# Side-chain swaps in an antibody against a DUF4259 protein

The target was a DUF4259 domain-containing protein from Corynebacterium.

Target sequence: MGAWDDAILTEEVNVDFLDEISELDTQDILEALEDACLLVVNQDNATEDEHLNGQAAATIAAIMFGAPYSAGQVLENYPFIRELVGEGSEALRGAAAQVLEEADVEYDLEAYLEALN

Starting antibody Fv, numbered sequentially along each chain: VH: QVQLVESGGGVVRPGRSLRLSCAASGFTVSDSHMNWVRQAPGKGLEWVAYIHSEKDLIYYRDSVKGRFTISRDDSKNTLYLQMNSLRTEDTAVYYCAREERLGTSSYYSRYYPAVWGLGTTVTVSS VL: DIVMTQSPLSLSVTPGEPASISCRSSQSKPPWFLNTRIDWYLQKPGHSPQLLIYLISNRYSGVPDRFSGSGSGTEYTLKISRVEAEDVGVYYCMQSRFTRRTFGQGTKLEIK

Structure prediction before any mutation:
Amino acid sequence: MGAWDDAILTEEVNVDFLDEISELDTQDILEALEDACLLVVNQDNATEDEHLNGQAAATIAAIMFGAPYSAGQVLENYPFIRELVGEGSEALRGAAAQVLEEADVEYDLEAYLEALN
Amino acid sequence: QVQLVESGGGVVRPGRSLRLSCAASGFTVSDSHMNWVRQAPGKGLEWVAYIHSEKDLIYYRDSVKGRFTISRDDSKNTLYLQMNSLRTEDTAVYYCAREERLGTSSYYSRYYPAVWGLGTTVTVSS
Amino acid sequence: DIVMTQSPLSLSVTPGEPASISCRSSQSKPPWFLNTRIDWYLQKPGHSPQLLIYLISNRYSGVPDRFSGSGSGTEYTLKISRVEAEDVGVYYCMQSRFTRRTFGQGTKLEIK
Repeated sequence: MGAWDDAILTEEVNVDFLDEISELDTQDILEALEDACLLVVNQDNATEDEHLNGQAAATIAAIMFGAPYSAGQVLENYPFIRELVGEGSEALRGAAAQVLEEADVEYDLEAYLEALN
Repeated sequence: QVQLVESGGGVVRPGRSLRLSCAASGFTVSDSHMNWVRQAPGKGLEWVAYIHSEKDLIYYRDSVKGRFTISRDDSKNTLYLQMNSLRTEDTAVYYCAREERLGTSSYYSRYYPAVWGLGTTVTVSS
Repeated sequence: DIVMTQSPLSLSVTPGEPASISCRSSQSKPPWFLNTRIDWYLQKPGHSPQLLIYLISNRYSGVPDRFSGSGSGTEYTLKISRVEAEDVGVYYCMQSRFTRRTFGQGTKLEIK
């Protein structure tokens, strides 16, 4: 079992999501991450793909707020994340925390949840 | 009570420069996301530039990038557009616009250009 | 980028009758966005643009309830249930999904 950020960010649906947002202006990336989290938080019937996108967005948000990440690989694949550190809003923090709190996964998400607290 | 008044337009030859001003009243310009939007004669609206209220986030349409600079001066409560290397296709009325945070019934809000100035006319001709 | 295509480009309406303006987006909402960001503006003759509808269907403050917005996917509509003389001008749809806003070409509404 590898690191959580590697697992969630390499899901096929998340590679597609991250590739699409990686070329956006920073403001648009921030809004896309918040929207992906809110899509999950605000629906009882979110799809599996929506849950996976929300979990990826919430994980990136946690990294933006100081959570650990896989050295080199996450930043090599998604260098835009470096520009987002320190740019997260309180709305993103709260939505991201809720997504990860509700995630039913075999990984220990404590470090991410602590960064979002 | 919130108002935006543009000035600094005029008639210039290609290659020259102009600086547009947008004087704000009823709010602090640095507390709002601000835009410049232009309208060529007989044409539609075209977004030009954006400046974020708090962050160093500034964006330009591709056709003006490198020639135009958006900025603000908090002591004068004024937004600026410095326009260098002007071209005939830059001929337009230029509006500044303040974004306003607007919500929906679904507990979700975003920013929209809601308060617009009166416009100032820039004519670039030889 | 996102192209917004309006139809019709010109509309002549008898006072008191309805009007409908269509706006088509070249790109639909991606799965990860909660809301499509399509907004409507009116530019009255000799005036600057004014916001009418934000986020598809929400009326801006002071906008009469005869104005309504609807749509999904790539197709959006502004309706005026009963046109009045003060409604004359050019209507623009705008996408606000990206910082680089894009506007439709405009629809000129005139009174017969």

All structures and outcomes described here were computed, not measured by experiment.

## 1. Heavy-chain Y107K and light-chain R97K

Heavy-chain Y107 in CDR-H3 rested against target N42, and light-chain R97 in CDR-L3 grazed target D28 and E31. In silico, swapping both for lysine sharply lowered the expected affinity.

No reliable pose emerged. Lysine kept the arginine's charge but could not reproduce the tyrosine's flat face, and either swap may have been responsible. The starting antibody remained the working design.

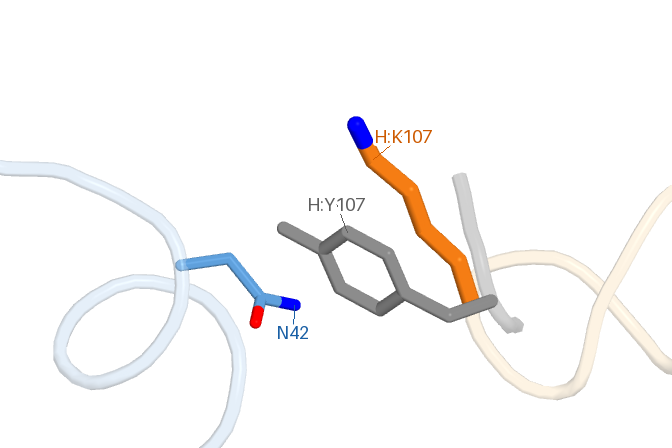
Heavy-chain Y107K laid onto the earlier pose near target N42, with the old side chain gray, the new one orange and target residues blue. Throughout, dashed lines are the polar contacts of just the one model drawn; the discussion ignores those that don't recur across predictions.

## 2. Heavy-chain Y59G and light-chain W32L

Heavy-chain Y59 in CDR-H2 touched target D25 and hydrogen-bonded to the backbone of target T26 and Q27. Light-chain W32 in CDR-L1 lay against target F17, E20, I21, A32 and A36. With glycine and leucine in their respective places, predicted binding fell steeply.

The complex could not be modelled with confidence. Both swaps removed aromatic rings, and leucine was probably too small to cover the tryptophan's largely nonpolar patch.

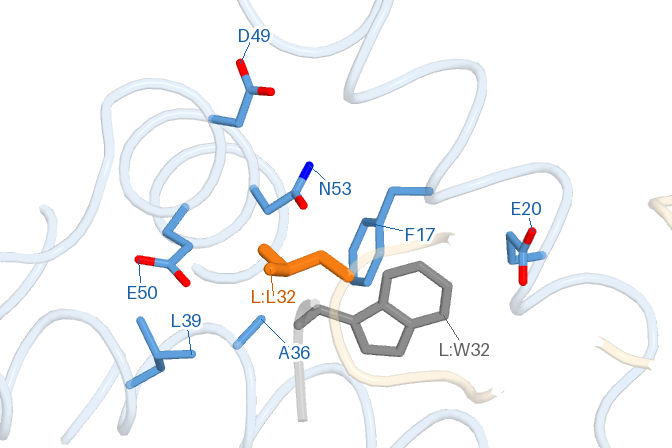
Light-chain W32L, with target residues including F17, E20, A36 and L39.

## 3. Heavy-chain Y108H and R110W

In CDR-H3, heavy-chain Y108 hydrogen-bonded to target D35 and touched target L38, while heavy-chain R110 formed salt bridges with target E34 and D35. Histidine and tryptophan, considered together, greatly worsened predicted binding.

The new contacts were uncertain. Tryptophan carries no positive charge, so lost pairing with the acidic helix was a plausible cause, although the histidine may have contributed.

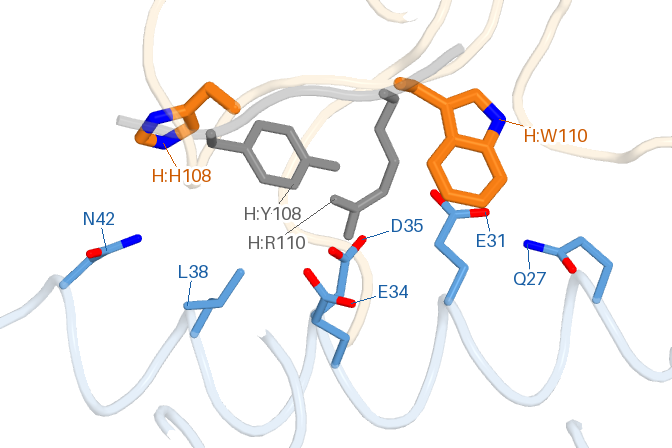
Heavy-chain R110W and Y108H, with target residues including E31, E34, D35 and L38.

## 4. Light-chain R97M and T99S

Light-chain R97 only brushed target D28 and E31, whereas nearby light-chain T99 hydrogen-bonded to target D28 through backbone and side chain. Judged against the working design, methionine and serine conferred better predicted binding, and both were carried forward.

Serine kept the hydroxyl and the bonds to target D28, and methionine remained marginal. Elsewhere, heavy-chain R110 gained packing against target E31, and light-chain L34 gained packing and a backbone hydrogen bond with target D35, while heavy-chain Y108 lost its bond to that aspartate. The smaller side chains may have let the loops settle differently.

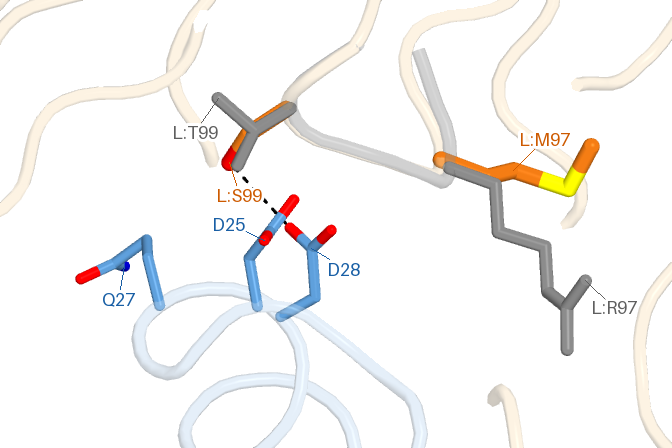
Light-chain T99S and R97M, with target D25, Q27 and D28.

## 5. Heavy-chain R110Y and light-chain N35R

Heavy-chain R110 now touched target E31 and paired with target E34 and D35. Light-chain N35 in CDR-L1 scarcely reached target D35. In silico, the swaps to tyrosine and arginine lowered the expected affinity.

Tyrosine offered only a hydrogen bond to target D35, and the new arginine found no lasting partner. Heavy-chain K55 also lost a salt bridge to target E87. A charge added elsewhere apparently could not replace one placed directly against the acids.

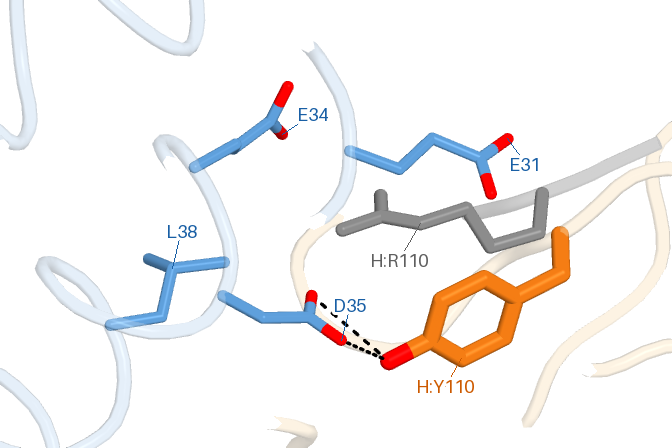
Heavy-chain R110Y, with target E31, E34, D35 and L38.

## 6. Light-chain F33N and L34N

In CDR-L1, light-chain F33 sat against target A32. Light-chain L34 packed against target D35, L38 and L39, with a backbone hydrogen bond to the aspartate. When both became asparagine, predicted binding dropped far.

Light-chain N33 hydrogen-bonded to target D35, and light-chain R37 gained a salt bridge there, but light-chain N34 retained only target L39. The new polar contacts probably did not repay the lost hydrophobic packing and backbone bond.

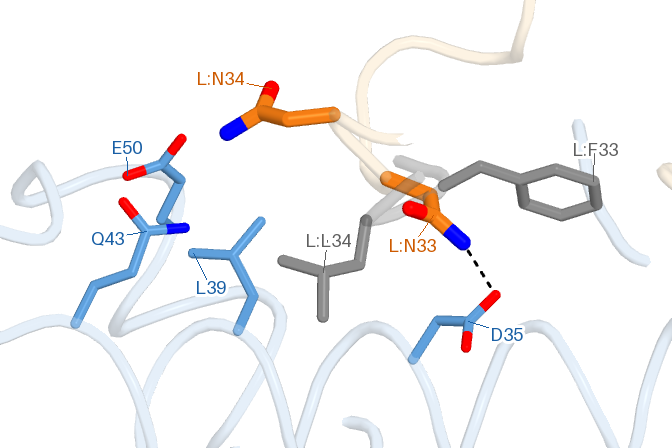
Light-chain L34N and F33N, with the old binder laid onto the new pose beside target D35, L39, Q43 and E50.

## 7. Heavy-chain Y108E and light-chain F33Y

Heavy-chain Y108 by now only skimmed target D35 and L38, while light-chain F33 met target A32. Taken together, glutamate and tyrosine left predicted binding about the same and were not adopted.

The glutamate grazed target N42, and the new tyrosine lightly touched target L24, D28, A32, D35 and L39. The pair was probably tolerated because one position was peripheral and the other kept its ring.

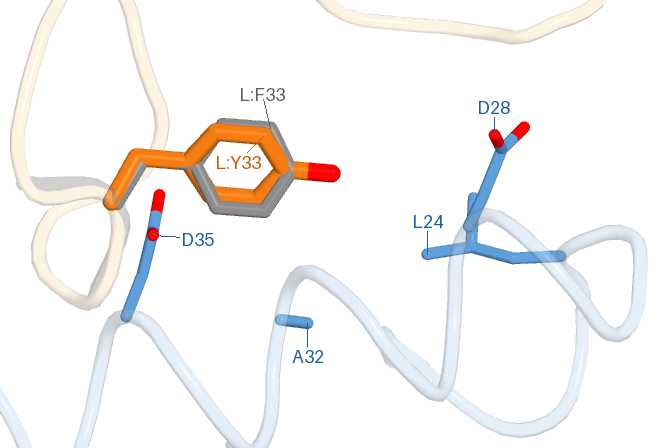
Light-chain F33Y, with target L24, D28, A32 and D35.

## 8. Light-chain F33L and R100N

Light-chain F33 contacted target A32, and light-chain R100 in CDR-L3 formed a salt bridge with target D25. Compared with the working design, leucine and asparagine gave much weaker predicted binding.

Leucine leaned on target D35 instead, and asparagine made no stable contact. Light-chain W32 gained contacts with target E20 and L24, but heavy-chain R110 lost its packing against target E31. The missing salt bridge, the missing ring or both could explain the decline.

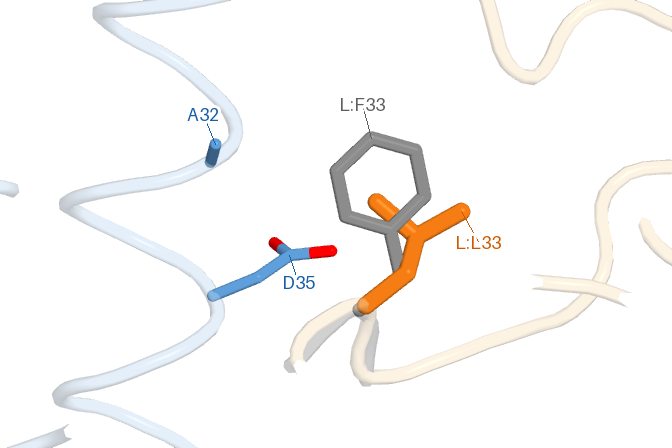
Light-chain F33L, with target A32 and D35.

## 9. Heavy-chain Y59R and light-chain L34F

Heavy-chain Y59 engaged target D25 through Q27, and light-chain L34 lay against target D35, L38 and L39. In silico, arginine and phenylalanine at these positions greatly reduced the expected affinity.

No trustworthy pose resulted. Arginine may have been a poor substitute for a ring that held its hydroxyl to the target backbone, and phenylalanine may have fitted the leucine's site badly.

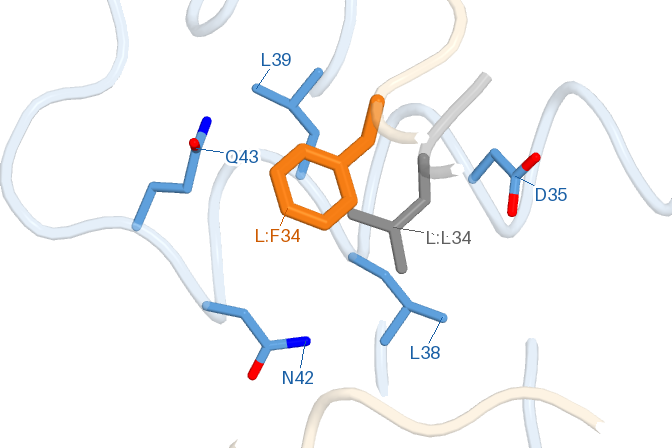
Light-chain L34F, with target D35, L38, L39, N42 and Q43.

## 10. Heavy-chain S105L and light-chain M97R

Heavy-chain S105 in CDR-H3 had no persistent target contact, and light-chain M97 just reached target D28 and E31. With leucine introduced and the original arginine restored, predicted binding went up. This became the working design, still carrying light-chain S99.

Light-chain R97 now formed salt bridges with target E31 and D35, which it had not done at the start. Heavy-chain R110 added a salt bridge to target E31, and light-chain F33 added packing against target D35. Better charge pairing was the likely reason. The leucine made no steady contact, although an indirect effect on loop shape remained possible.

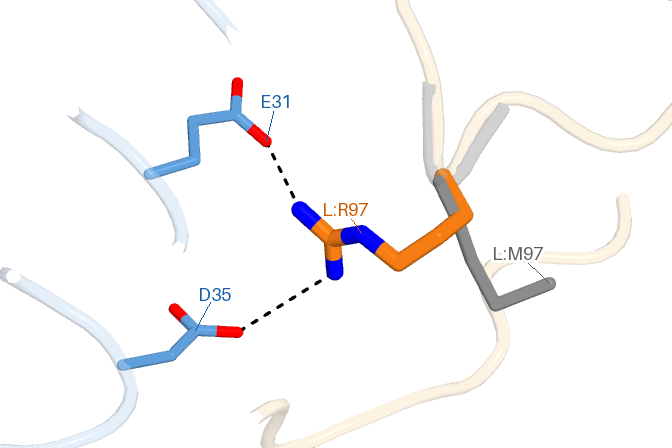
Light-chain M97R, with target E31 and D35.

## 11. Heavy-chain H52R and light-chain N35L

Heavy-chain H52 in CDR-H2 hydrogen-bonded to target Q27, and light-chain N35 brushed target D35. Considered as a pair, arginine and leucine severely worsened predicted binding.

The pose was too uncertain to read. Arginine may have been too long for the histidine's site, or losing asparagine may have disturbed CDR-L1.

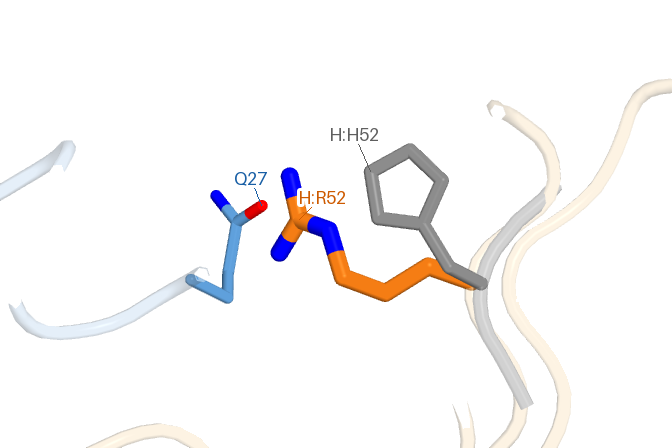
Heavy-chain H52R laid onto the earlier pose, with target Q27.

## 12. Heavy-chain H52R and light-chain L34Y

Heavy-chain H52 bonded to target Q27, while light-chain L34 touched target D35 and L39 and kept its backbone bond to the former. Against the working design, arginine and tyrosine conferred greatly diminished predicted binding.

The antibody could not be placed reliably. Both side chains grew, so crowding at either site was plausible.

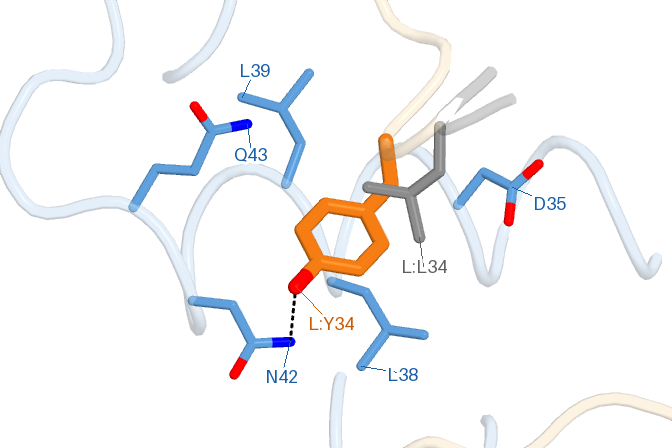
Light-chain L34Y, with target D35, L38, L39, N42 and Q43.

## 13. Light-chain L34Y and N35L

Light-chain L34 rested on target D35 and L39, and its neighbour N35 hardly touched the aspartate. In silico, tyrosine and leucine lowered the expected affinity by a wide margin.

Tyrosine preserved the old contacts and also reached target L38 and N42, while the new leucine found no steady partner. Contacts in CDR-H2 shifted: heavy-chain K55, L57 and Y59 lost packing with target E87, T26 and D25, respectively, and took other partners. The local contacts did not explain the large loss, but the shift suggested a less favorable seating of the antibody.

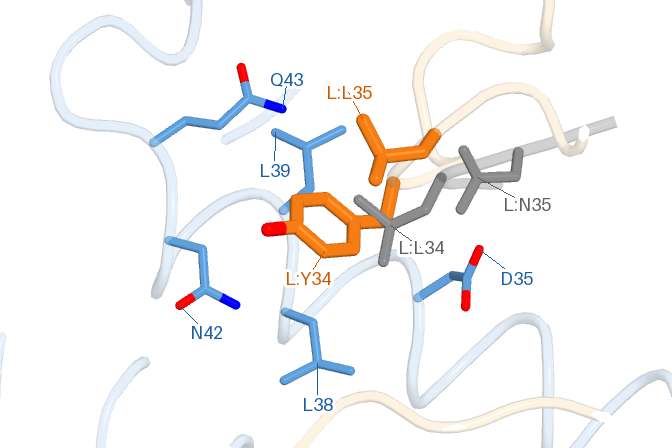
Light-chain L34Y and N35L, with target D35, L38, L39, N42 and Q43.

## 14. Light-chain L34Y and R37K

Light-chain L34 contacted target D35 and L39, and light-chain R37, also in CDR-L1, paired with target E31. When they became tyrosine and lysine, predicted binding fell sharply.

No dependable pose was found. Lysine kept the charge but lacked arginine's reach and forked hydrogen-bonding group, though the tyrosine alone might have accounted for the loss.

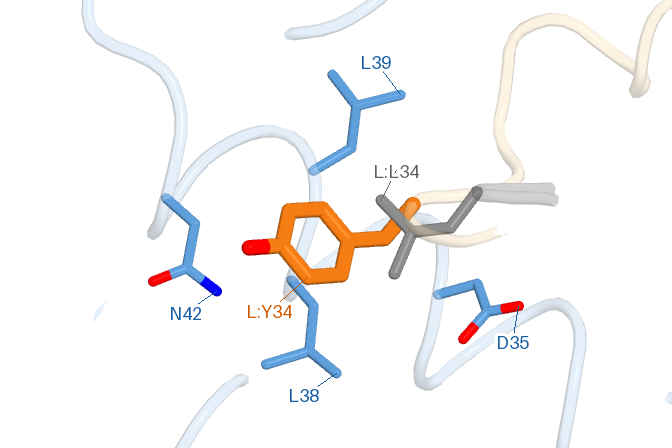
Light-chain L34Y, with target D35, L38, L39 and N42.

## 15. Heavy-chain S32Y and light-chain L34Y

Heavy-chain S32 in CDR-H1 made no lasting target contact, while light-chain L34 met target D35 and L39. Tyrosine at both positions made predicted binding far worse.

The complex again lacked a reliable pose. Light-chain L34Y had fared badly with every partner swap, making it the likeliest cause, although it was never tested alone.

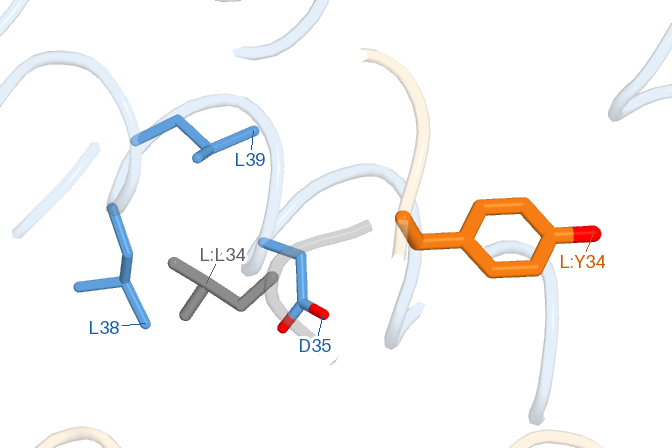
Light-chain L34Y laid onto the earlier pose, with target D35, L38 and L39.

## What the predictions favored

The best design came from trial 10. It differed from the start only by heavy-chain S105L and light-chain T99S, yet was predicted to bind far better, with a confidently modelled interface.

Final sequence: VH: QVQLVESGGGVVRPGRSLRLSCAASGFTVSDSHMNWVRQAPGKGLEWVAYIHSEKDLIYYRDSVKGRFTISRDDSKNTLYLQMNSLRTEDTAVYYCAREERLGTLSYYSRYYPAVWGLGTTVTVSS VL: DIVMTQSPLSLSVTPGEPASISCRSSQSKPPWFLNTRIDWYLQKPGHSPQLLIYLISNRYSGVPDRFSGSGSGTEYTLKISRVEAEDVGVYYCMQSRFSRRTFGQGTKLEIK

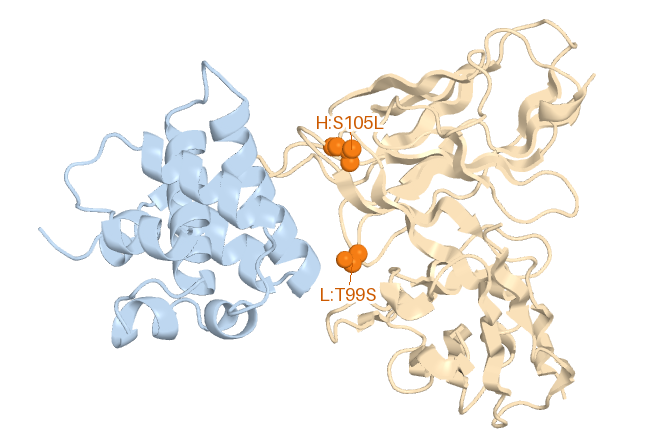
The final complex, with the target pale blue, the binder pale orange and side chains that differ from the start as orange spheres.

The predictions favored arginines placed directly against the target's acids. Heavy-chain R110 and light-chain R37 and R97 served the helical patch of target E31, E34 and D35, while light-chain R100 met target D25.

They also favored well-fitted nonpolar packing: light-chain W32 against target F17 and I21, a ring at light-chain position 33, light-chain L34 against target L39, and the unvaried light-chain F98 against target L24. Hydrogen bonds completed the site, from heavy-chain H52 and Y59 to target Q27 and from a small hydroxyl residue at light-chain position 99 to target D28.

Because all swaps came in pairs, single-position lessons remained inferences. The predictions argued against replacing the interface arginines, shrinking light-chain W32, removing the ring of heavy-chain Y59, putting arginine at heavy-chain position 52, or making light-chain L34 polar or aromatic. Swaps of light-chain N35 also accompanied predicted losses, despite its slight contact with the target.